Client: The target is a DUF424 domain-containing protein from Sulfolobaceae: MDVIVKVLHKEDNVFVNVCETELLGKKFRENGLLLDVNLEFYEGDPMELDAALSMVNQATVMSLVGNRLVDEAIKRGIVHKNSTLKVAGVAFAQVYNL

The starting nanobody, numbered sequentially, is: EVQLLESGGGLVQPGGSLRLSCAASGFTISDNNMSWVRQAPGKGPEWVSGIDSILGITYYAASVKGRFTISRDNSKNTLYLQMNSLRAEDTAVYYCARSYTVPPGLYSEPRGQGTLVTVSS

Folding the sequences together gives this model.
Amino acid sequence: MDVIVKVLHKEDNVFVNVCETELLGKKFRENGLLLDVNLEFYEGDPMELDAALSMVNQATVMSLVGNRLVDEAIKRGIVHKNSTLKVAGVAFAQVYNL
Amino acid sequence: EVQLLESGGGLVQPGGSLRLSCAASGFTISDNNMSWVRQAPGKGPEWVSGIDSILGITYYAASVKGRFTISRDNSKNTLYLQMNSLRAEDTAVYYCARSYTVPPGLYSEPRGQGTLVTVSS
Repeated sequence: MDVIVKVLHKEDNVFVNVCETELLGKKFRENGLLLDVNLEFYEGDPMELDAALSMVNQATVMSLVGNRLVDEAIKRGIVHKNSTLKVAGVAFAQVYNL
Repeated sequence: EVQLLESGGGLVQPGGSLRLSCAASGFTISDNNMSWVRQAPGKGPEWVSGIDSILGITYYAASVKGRFTISRDNSKNTLYLQMNSLRAEDTAVYYCARSYTVPPGLYSEPRGQGTLVTVSS
């Protein structure tokens, strides 16, 4: 499985957190930023990348960690290239569907 | 020019309470996702709590849920952490930070000196 998906429900909001499998539990630091792929918010169910990204319409907020995952999200128009960040070579993006 | 000043730490017995403050300058707290992060001696940083600027929702690590409450006072540009039912494992230096996500995944490294909380008999 390419990615790990954690779905969190809080009040009326649905958070879909997706990270590439090998990144789970890791921390990345660069230029005063910390990217923390902590287990509490990212440990979930293994899933194929395509299936995970298809969940965007169900999410209030979708968080994406990993270069392949973010690149594909950009190609699908889920996130804009200019709204992504990299920390120590690892891409991160978040989209709000309000 | 961004500055965060943590205060309110101290020595407290197990079961006690403390309220931490984080005064911000150079940016507006209510326009930003904010987090509390702690670091125990010899360990890496641990995210504790966060508040979402867009949704206004608060989040807590499992280890503190039900005991800690994050809040903010926008008129004072200040973030708070109310800590109740303190335990020895809560001993750490506590920092506030801007977060780029809530729940957390990406935040600024702590910049201030933090405020030390020691929970001991």

Consultant: Every structure and change in binding described here is predicted rather than measured.

Client: What does Pro103 to Phe do in the binder's CDR3?

Consultant: It is predicted to boost binding greatly, and becomes the working design. Proline lies against target Phe15 and Phe41; phenylalanine keeps both and reaches target Asn17. The backbone of binder Tyr100 also gains a hydrogen bond to target Gln94. Either the larger ring or release from proline's backbone constraint could be responsible.

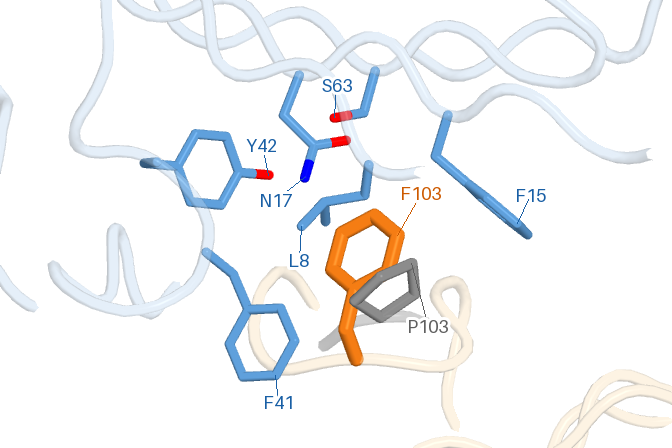
Pro103 to Phe near target Phe15, Asn17 and Phe41, with the old side chain gray, the new orange and target residues blue. Throughout, dashed lines are the polar contacts of just the one model drawn; some don't hold up in repeat predictions, and the text doesn't count them.

Client: What about Asp52 to Glu and Ile54 to Asn in CDR2, with Phe103 to Pro?

Consultant: A large predicted loss. The old CDR2 residues both meet target Tyr96, aspartate through a hydrogen bond and isoleucine through packing. The mutant cannot be placed reliably, so its contacts are unknown. Restoring proline plausibly contributes.

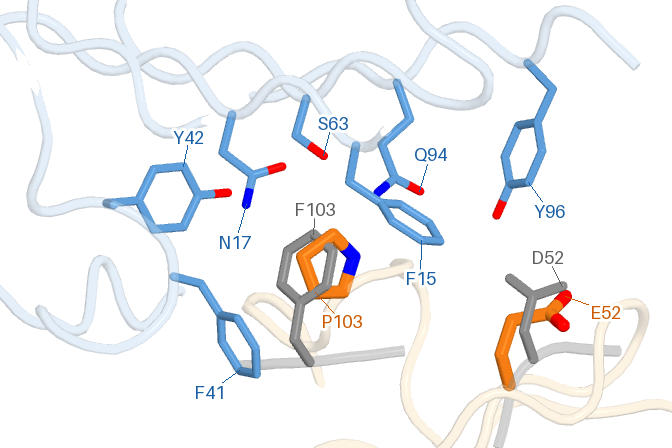
Phe103 to Pro and Asp52 to Glu, with target Phe15, Phe41 and Tyr96.

Client: And Tyr59 to Phe, in CDR2?

Consultant: A predicted gain, making this the working design. The ring stays against target Phe15 and Phe41 while trading target Lys10 for Leu8. Dropping the hydroxyl probably suits these hydrophobic neighbors.

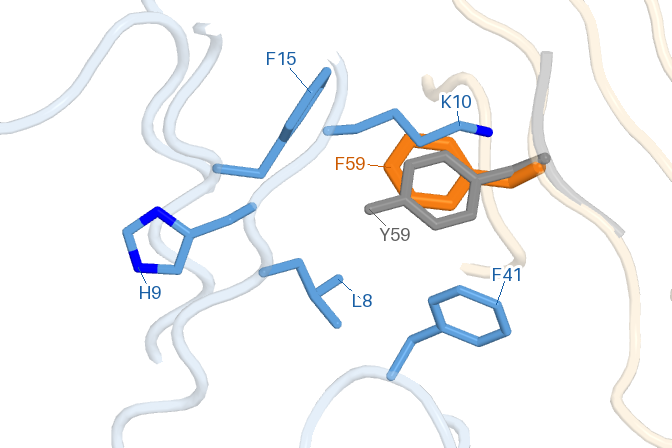
Tyr59 to Phe among target Leu8, Lys10, Phe15 and Phe41.

Client: How does Gly105 to Ser fare in CDR3?

Consultant: It is predicted to diminish binding. Serine keeps the backbone hydrogen bond with target Asp36, adds a bond to target Tyr42, and touches that ring and target Phe92. However, binder Phe59 loses target Phe41, and binder Phe103 loses target Tyr42. In this loop, accommodating serine may cost packing elsewhere.

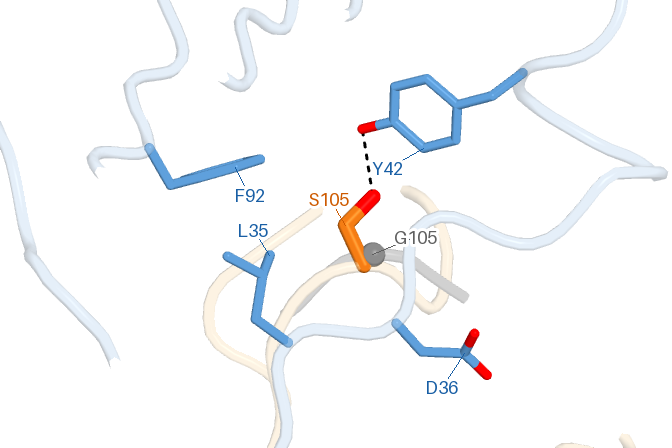
Gly105 to Ser beside target Asp36, Tyr42 and Phe92.

Client: Tyr100 to Phe, also in CDR3?

Consultant: Predicted binding is essentially unchanged, so tyrosine stays. Both residues rest on target Leu85 and bond to target Gln94 through the backbone, suggesting that the hydroxyl is dispensable.

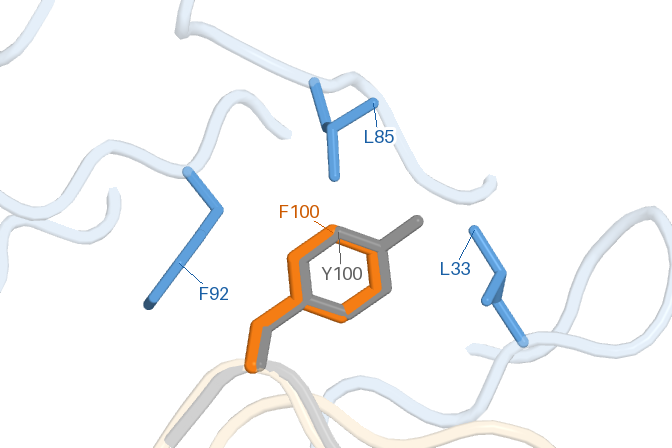
Tyr100 to Phe near target Leu33, Leu85 and Phe92.

Client: Suppose Ile54 to Lys comes with Pro104 to Gly and Leu106 to Val in CDR3?

Consultant: That mutant shows a predicted loss. Lysine retains target Tyr96 and adds Leu98. Glycine gives up proline's packing against target Asn38 and Phe41, only grazing the former, and valine holds target Leu35 and Phe92 but loses Leu85. Thinner CDR3 packing may be the cost, though no substitution is isolated.

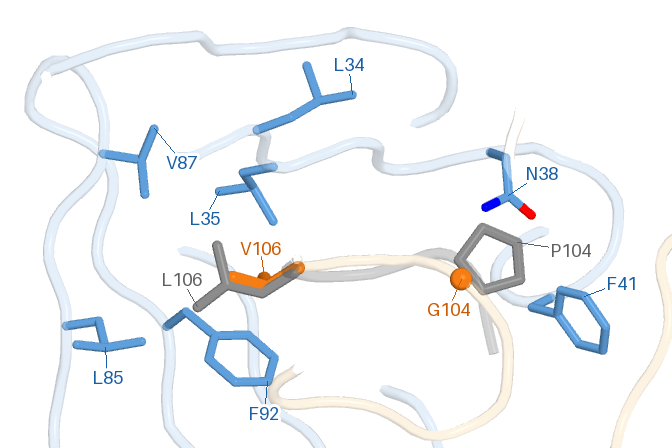
Leu106 to Val and Pro104 to Gly, with target Leu35, Asn38, Phe41 and Leu85.

Client: What of Tyr100 to Asn, Leu106 to Arg and Ser108 to Tyr, all in CDR3?

Consultant: Together they are predicted to diminish binding sharply. Asparagine keeps target Leu85 but loses the bond to Gln94. Arginine leaves target Leu35 and Phe92 to lie against Leu33, Leu85 and Val87, adding a backbone bond with target Leu34. Binder position 108 stays marginal. A charge among hydrophobic side chains is a plausible culprit.

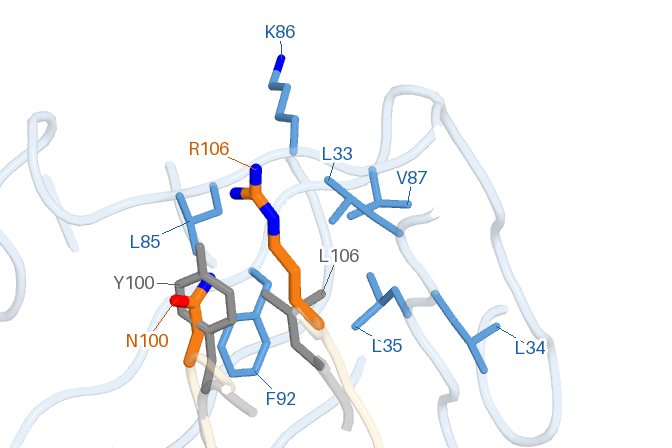
Leu106 to Arg and Tyr100 to Asn amid target Leu33, Leu35, Leu85 and Phe92.

Client: And Thr101 to Leu in that loop?

Consultant: The result is a predicted loss. Leucine keeps threonine's contact with target Phe92 and adds Gln94. Binder Phe103 shifts from target Tyr42 toward Leu8 and Phe15, while binder Leu55 loses target Thr60. The extra bulk may disturb how the loops sit.

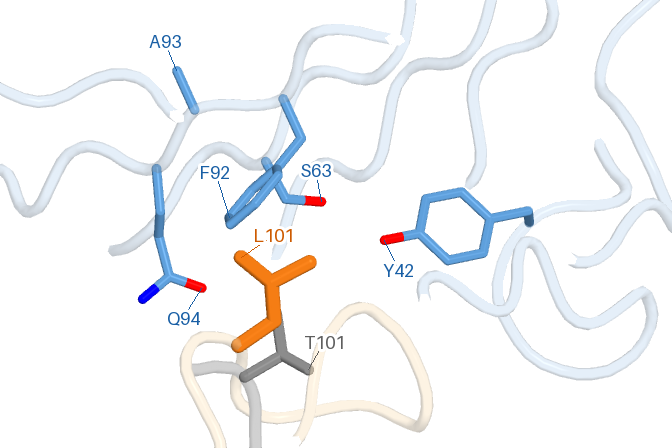
Thr101 to Leu beside target Phe92 and Gln94.

Client: How about Asn33 to Leu in CDR1, with Tyr100 to Phe and Pro104 to Thr?

Consultant: Predicted binding falls steeply. Beforehand, binder Asn33 only brushes target Gln94 and Tyr96, while proline rests on target Asn38 and Phe41. No dependable arrangement emerges for the mutant. Since Tyr100 to Phe is neutral alone, suspicion falls on the other substitutions or the combination.

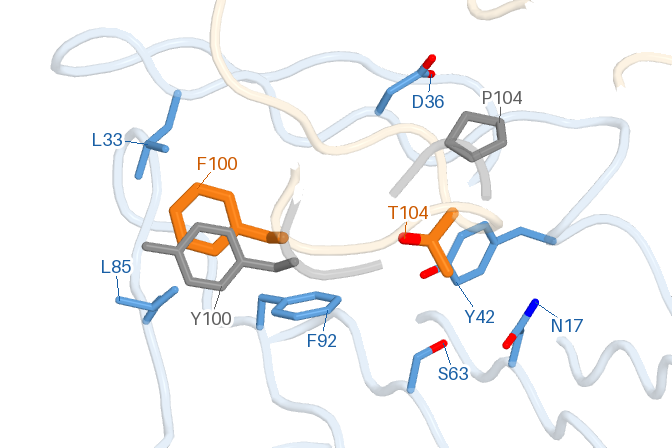
Pro104 to Thr and Tyr100 to Phe, overlaid on the working design's pose, with target Asp36, Tyr42 and Leu85.

Client: What does Thr101 to Ser do?

Consultant: It makes no appreciable predicted difference, so threonine stays. Either side chain touches target Phe92, and despite some shuffling of other contacts, threonine's methyl seems unnecessary.

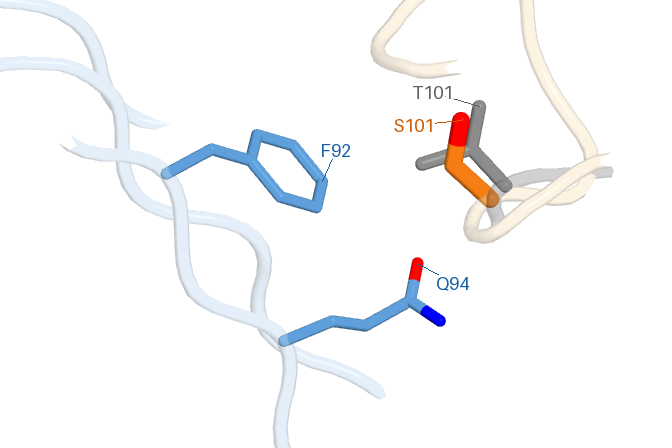
Thr101 to Ser with target Phe92 and Gln94.

Client: And Phe59 to Tyr, Tyr100 to Thr and Leu106 to Val?

Consultant: This mutant is predicted to diminish binding. Binder Tyr59 exchanges target Leu8 and Phe41 for Lys10. Threonine meets target Phe92 but loses Leu85 and the Gln94 bond. Valine touches more of the target's hydrophobic patch than leucine does, so lost reach there is no explanation. Undoing the favorable substitution at 59 probably contributes.

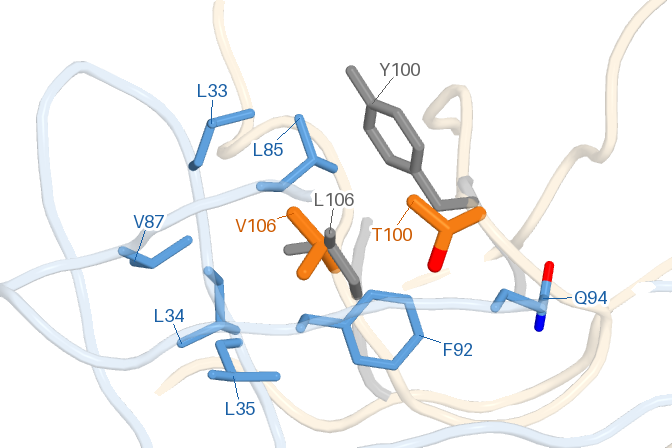
Leu106 to Val and Tyr100 to Thr near target Leu35, Leu85, Phe92 and Gln94.

Client: What happens with Gly105 to Tyr?

Consultant: A large loss is predicted. The ring reaches target Phe41, but glycine's backbone bond with target Asp36 disappears, as does the bond from binder Tyr100 to target Gln94. Such bulk probably pushes the loop off the target strand.

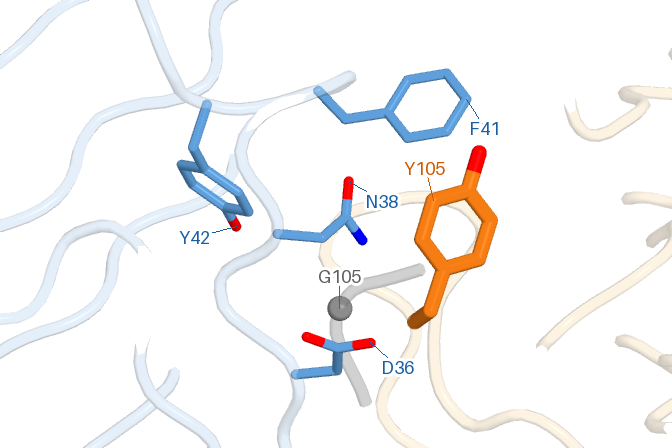
Gly105 to Tyr beside target Asp36, Phe41 and Tyr42.

Client: And Phe103 to Gly?

Consultant: Predicted binding holds about level, and phenylalanine stays. Its ring contacts target Asn17, Phe41 and Tyr42, whereas glycine merely skims Phe41. Those contacts therefore seem expendable, suggesting that the earlier gain owes more to removing proline than to adding a ring.

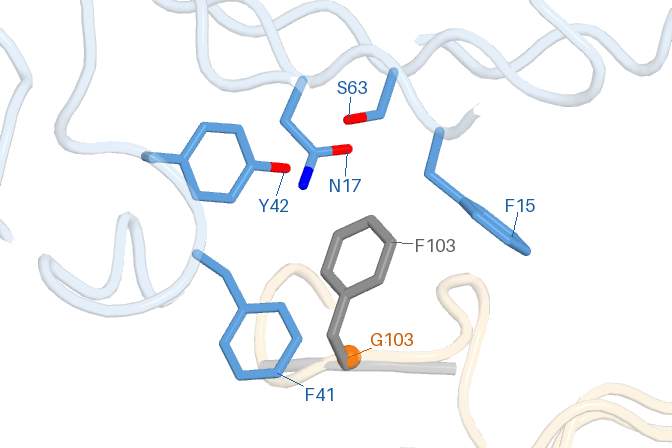
Phe103 to Gly near target Asn17, Phe41 and Tyr42.

Client: What about Asn33 to Ala, Ile54 to Tyr and Phe59 to Val?

Consultant: They bring a predicted loss. Alanine makes no lasting contact at an already peripheral position, and tyrosine keeps target Tyr96 while adding Leu98. Valine retains target Phe41 but loses Leu8 and Phe15. Removing the ring at 59 is a likely, though unisolated, cause.

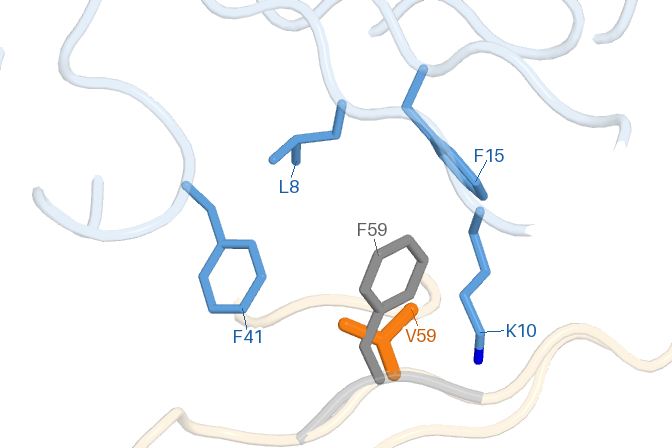
Phe59 to Val among target Leu8, Phe15 and Phe41.

Client: How do Thr101 to Ser, Pro104 to Gly and Gly105 to Ser behave together?

Consultant: They are predicted to boost binding greatly, and this becomes the working design. Binder Ser101 keeps target Phe92, while Gly104 gives up proline's packing and only grazes target Asp36 and Asn38. Binder Ser105 keeps the backbone bond with target Asp36 and adds a hydrogen bond to Tyr42. New bonds also join binder Thr58 to target Lys10 and the backbone of binder Val102 to target Gln94.

Alone, Ser101 is neutral and Ser105 unfavorable, even with the same Tyr42 bond, and Gly104 appears earlier in a losing combination. Perhaps a flexible neighbor lets Ser105 settle without strain, but the credit belongs to the set.

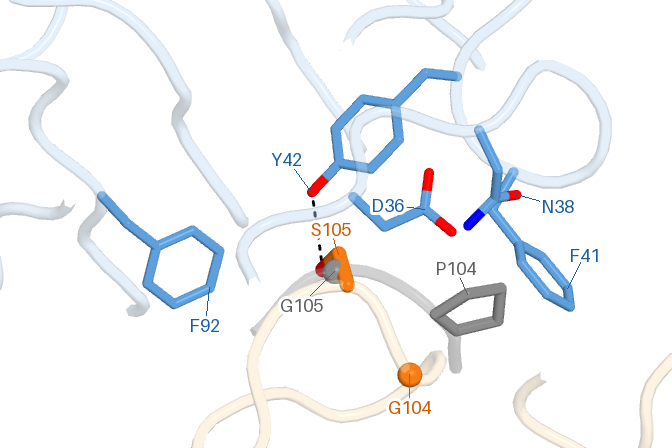
Gly105 to Ser and Pro104 to Gly, with target Asp36, Asn38 and Tyr42.

Client: And Tyr107 to Asn, in CDR3?

Consultant: That is predicted to diminish binding. The backbone bond with target Leu34 survives, but the ring's packing against that leucine goes, along with binder Thr58's new bond to target Lys10. A small polar side chain apparently cannot replace that hydrophobic cover.

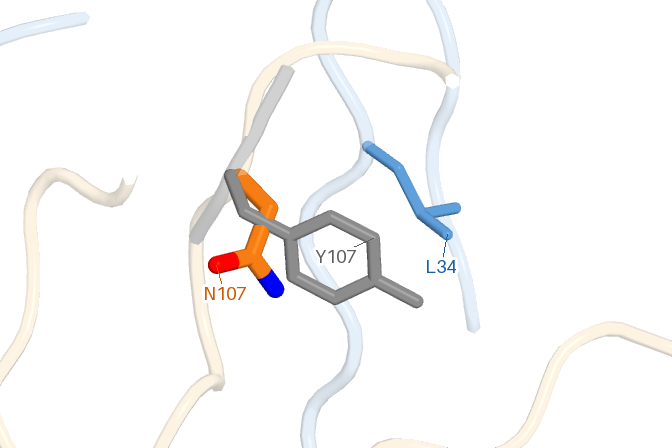
Tyr107 to Asn beside target Leu34.

Client: Which design comes out best overall?

Consultant: The one carrying Tyr59 to Phe, Thr101 to Ser, Pro103 to Phe, Pro104 to Gly and Gly105 to Ser. It has a confidently modelled interface and a large predicted gain over the start: EVQLLESGGGLVQPGGSLRLSCAASGFTISDNNMSWVRQAPGKGPEWVSGIDSILGITFYAASVKGRFTISRDNSKNTLYLQMNSLRAEDTAVYYCARSYSVFGSLYSEPRGQGTLVTVSS

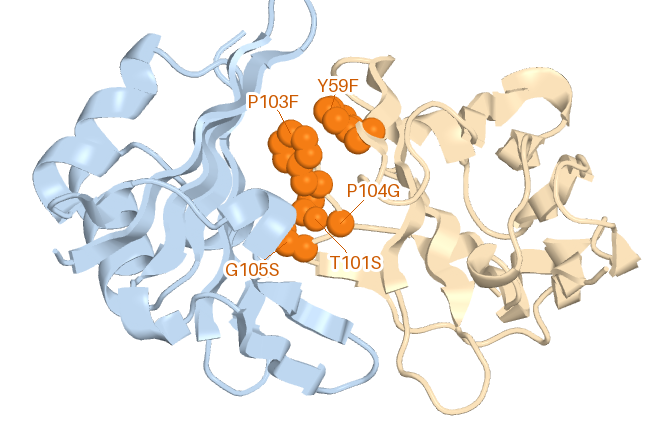
The whole final complex, with the target pale blue, the binder pale orange and side chains differing from the start as orange spheres.

Client: What does this target want from a binder?

Consultant: The predictions favor a CDR3 whose backbone at 105, 107 and 109 pairs with target Asp36, Leu34 and Gly32. Along that stretch, binder Leu106 meets target Leu35, Leu85 and Phe92, binder Tyr107 covers target Leu34, and binder Glu109, never varied, forms a salt bridge with target Arg29. They also favor either aromatic ring tried at 100, a small residue at 101, phenylalanine or glycine over proline at 103, and Ser105 when accompanied by Gly104 and Ser101.

In CDR2, they favor Phe59 against target Phe15. Binder Asp52 and Ile54 hold target Tyr96, though neither is changed alone. The predictions argue against bulk at 101 or 105, asparagine at 107 and, less certainly, charge at 106 or a small residue at 59.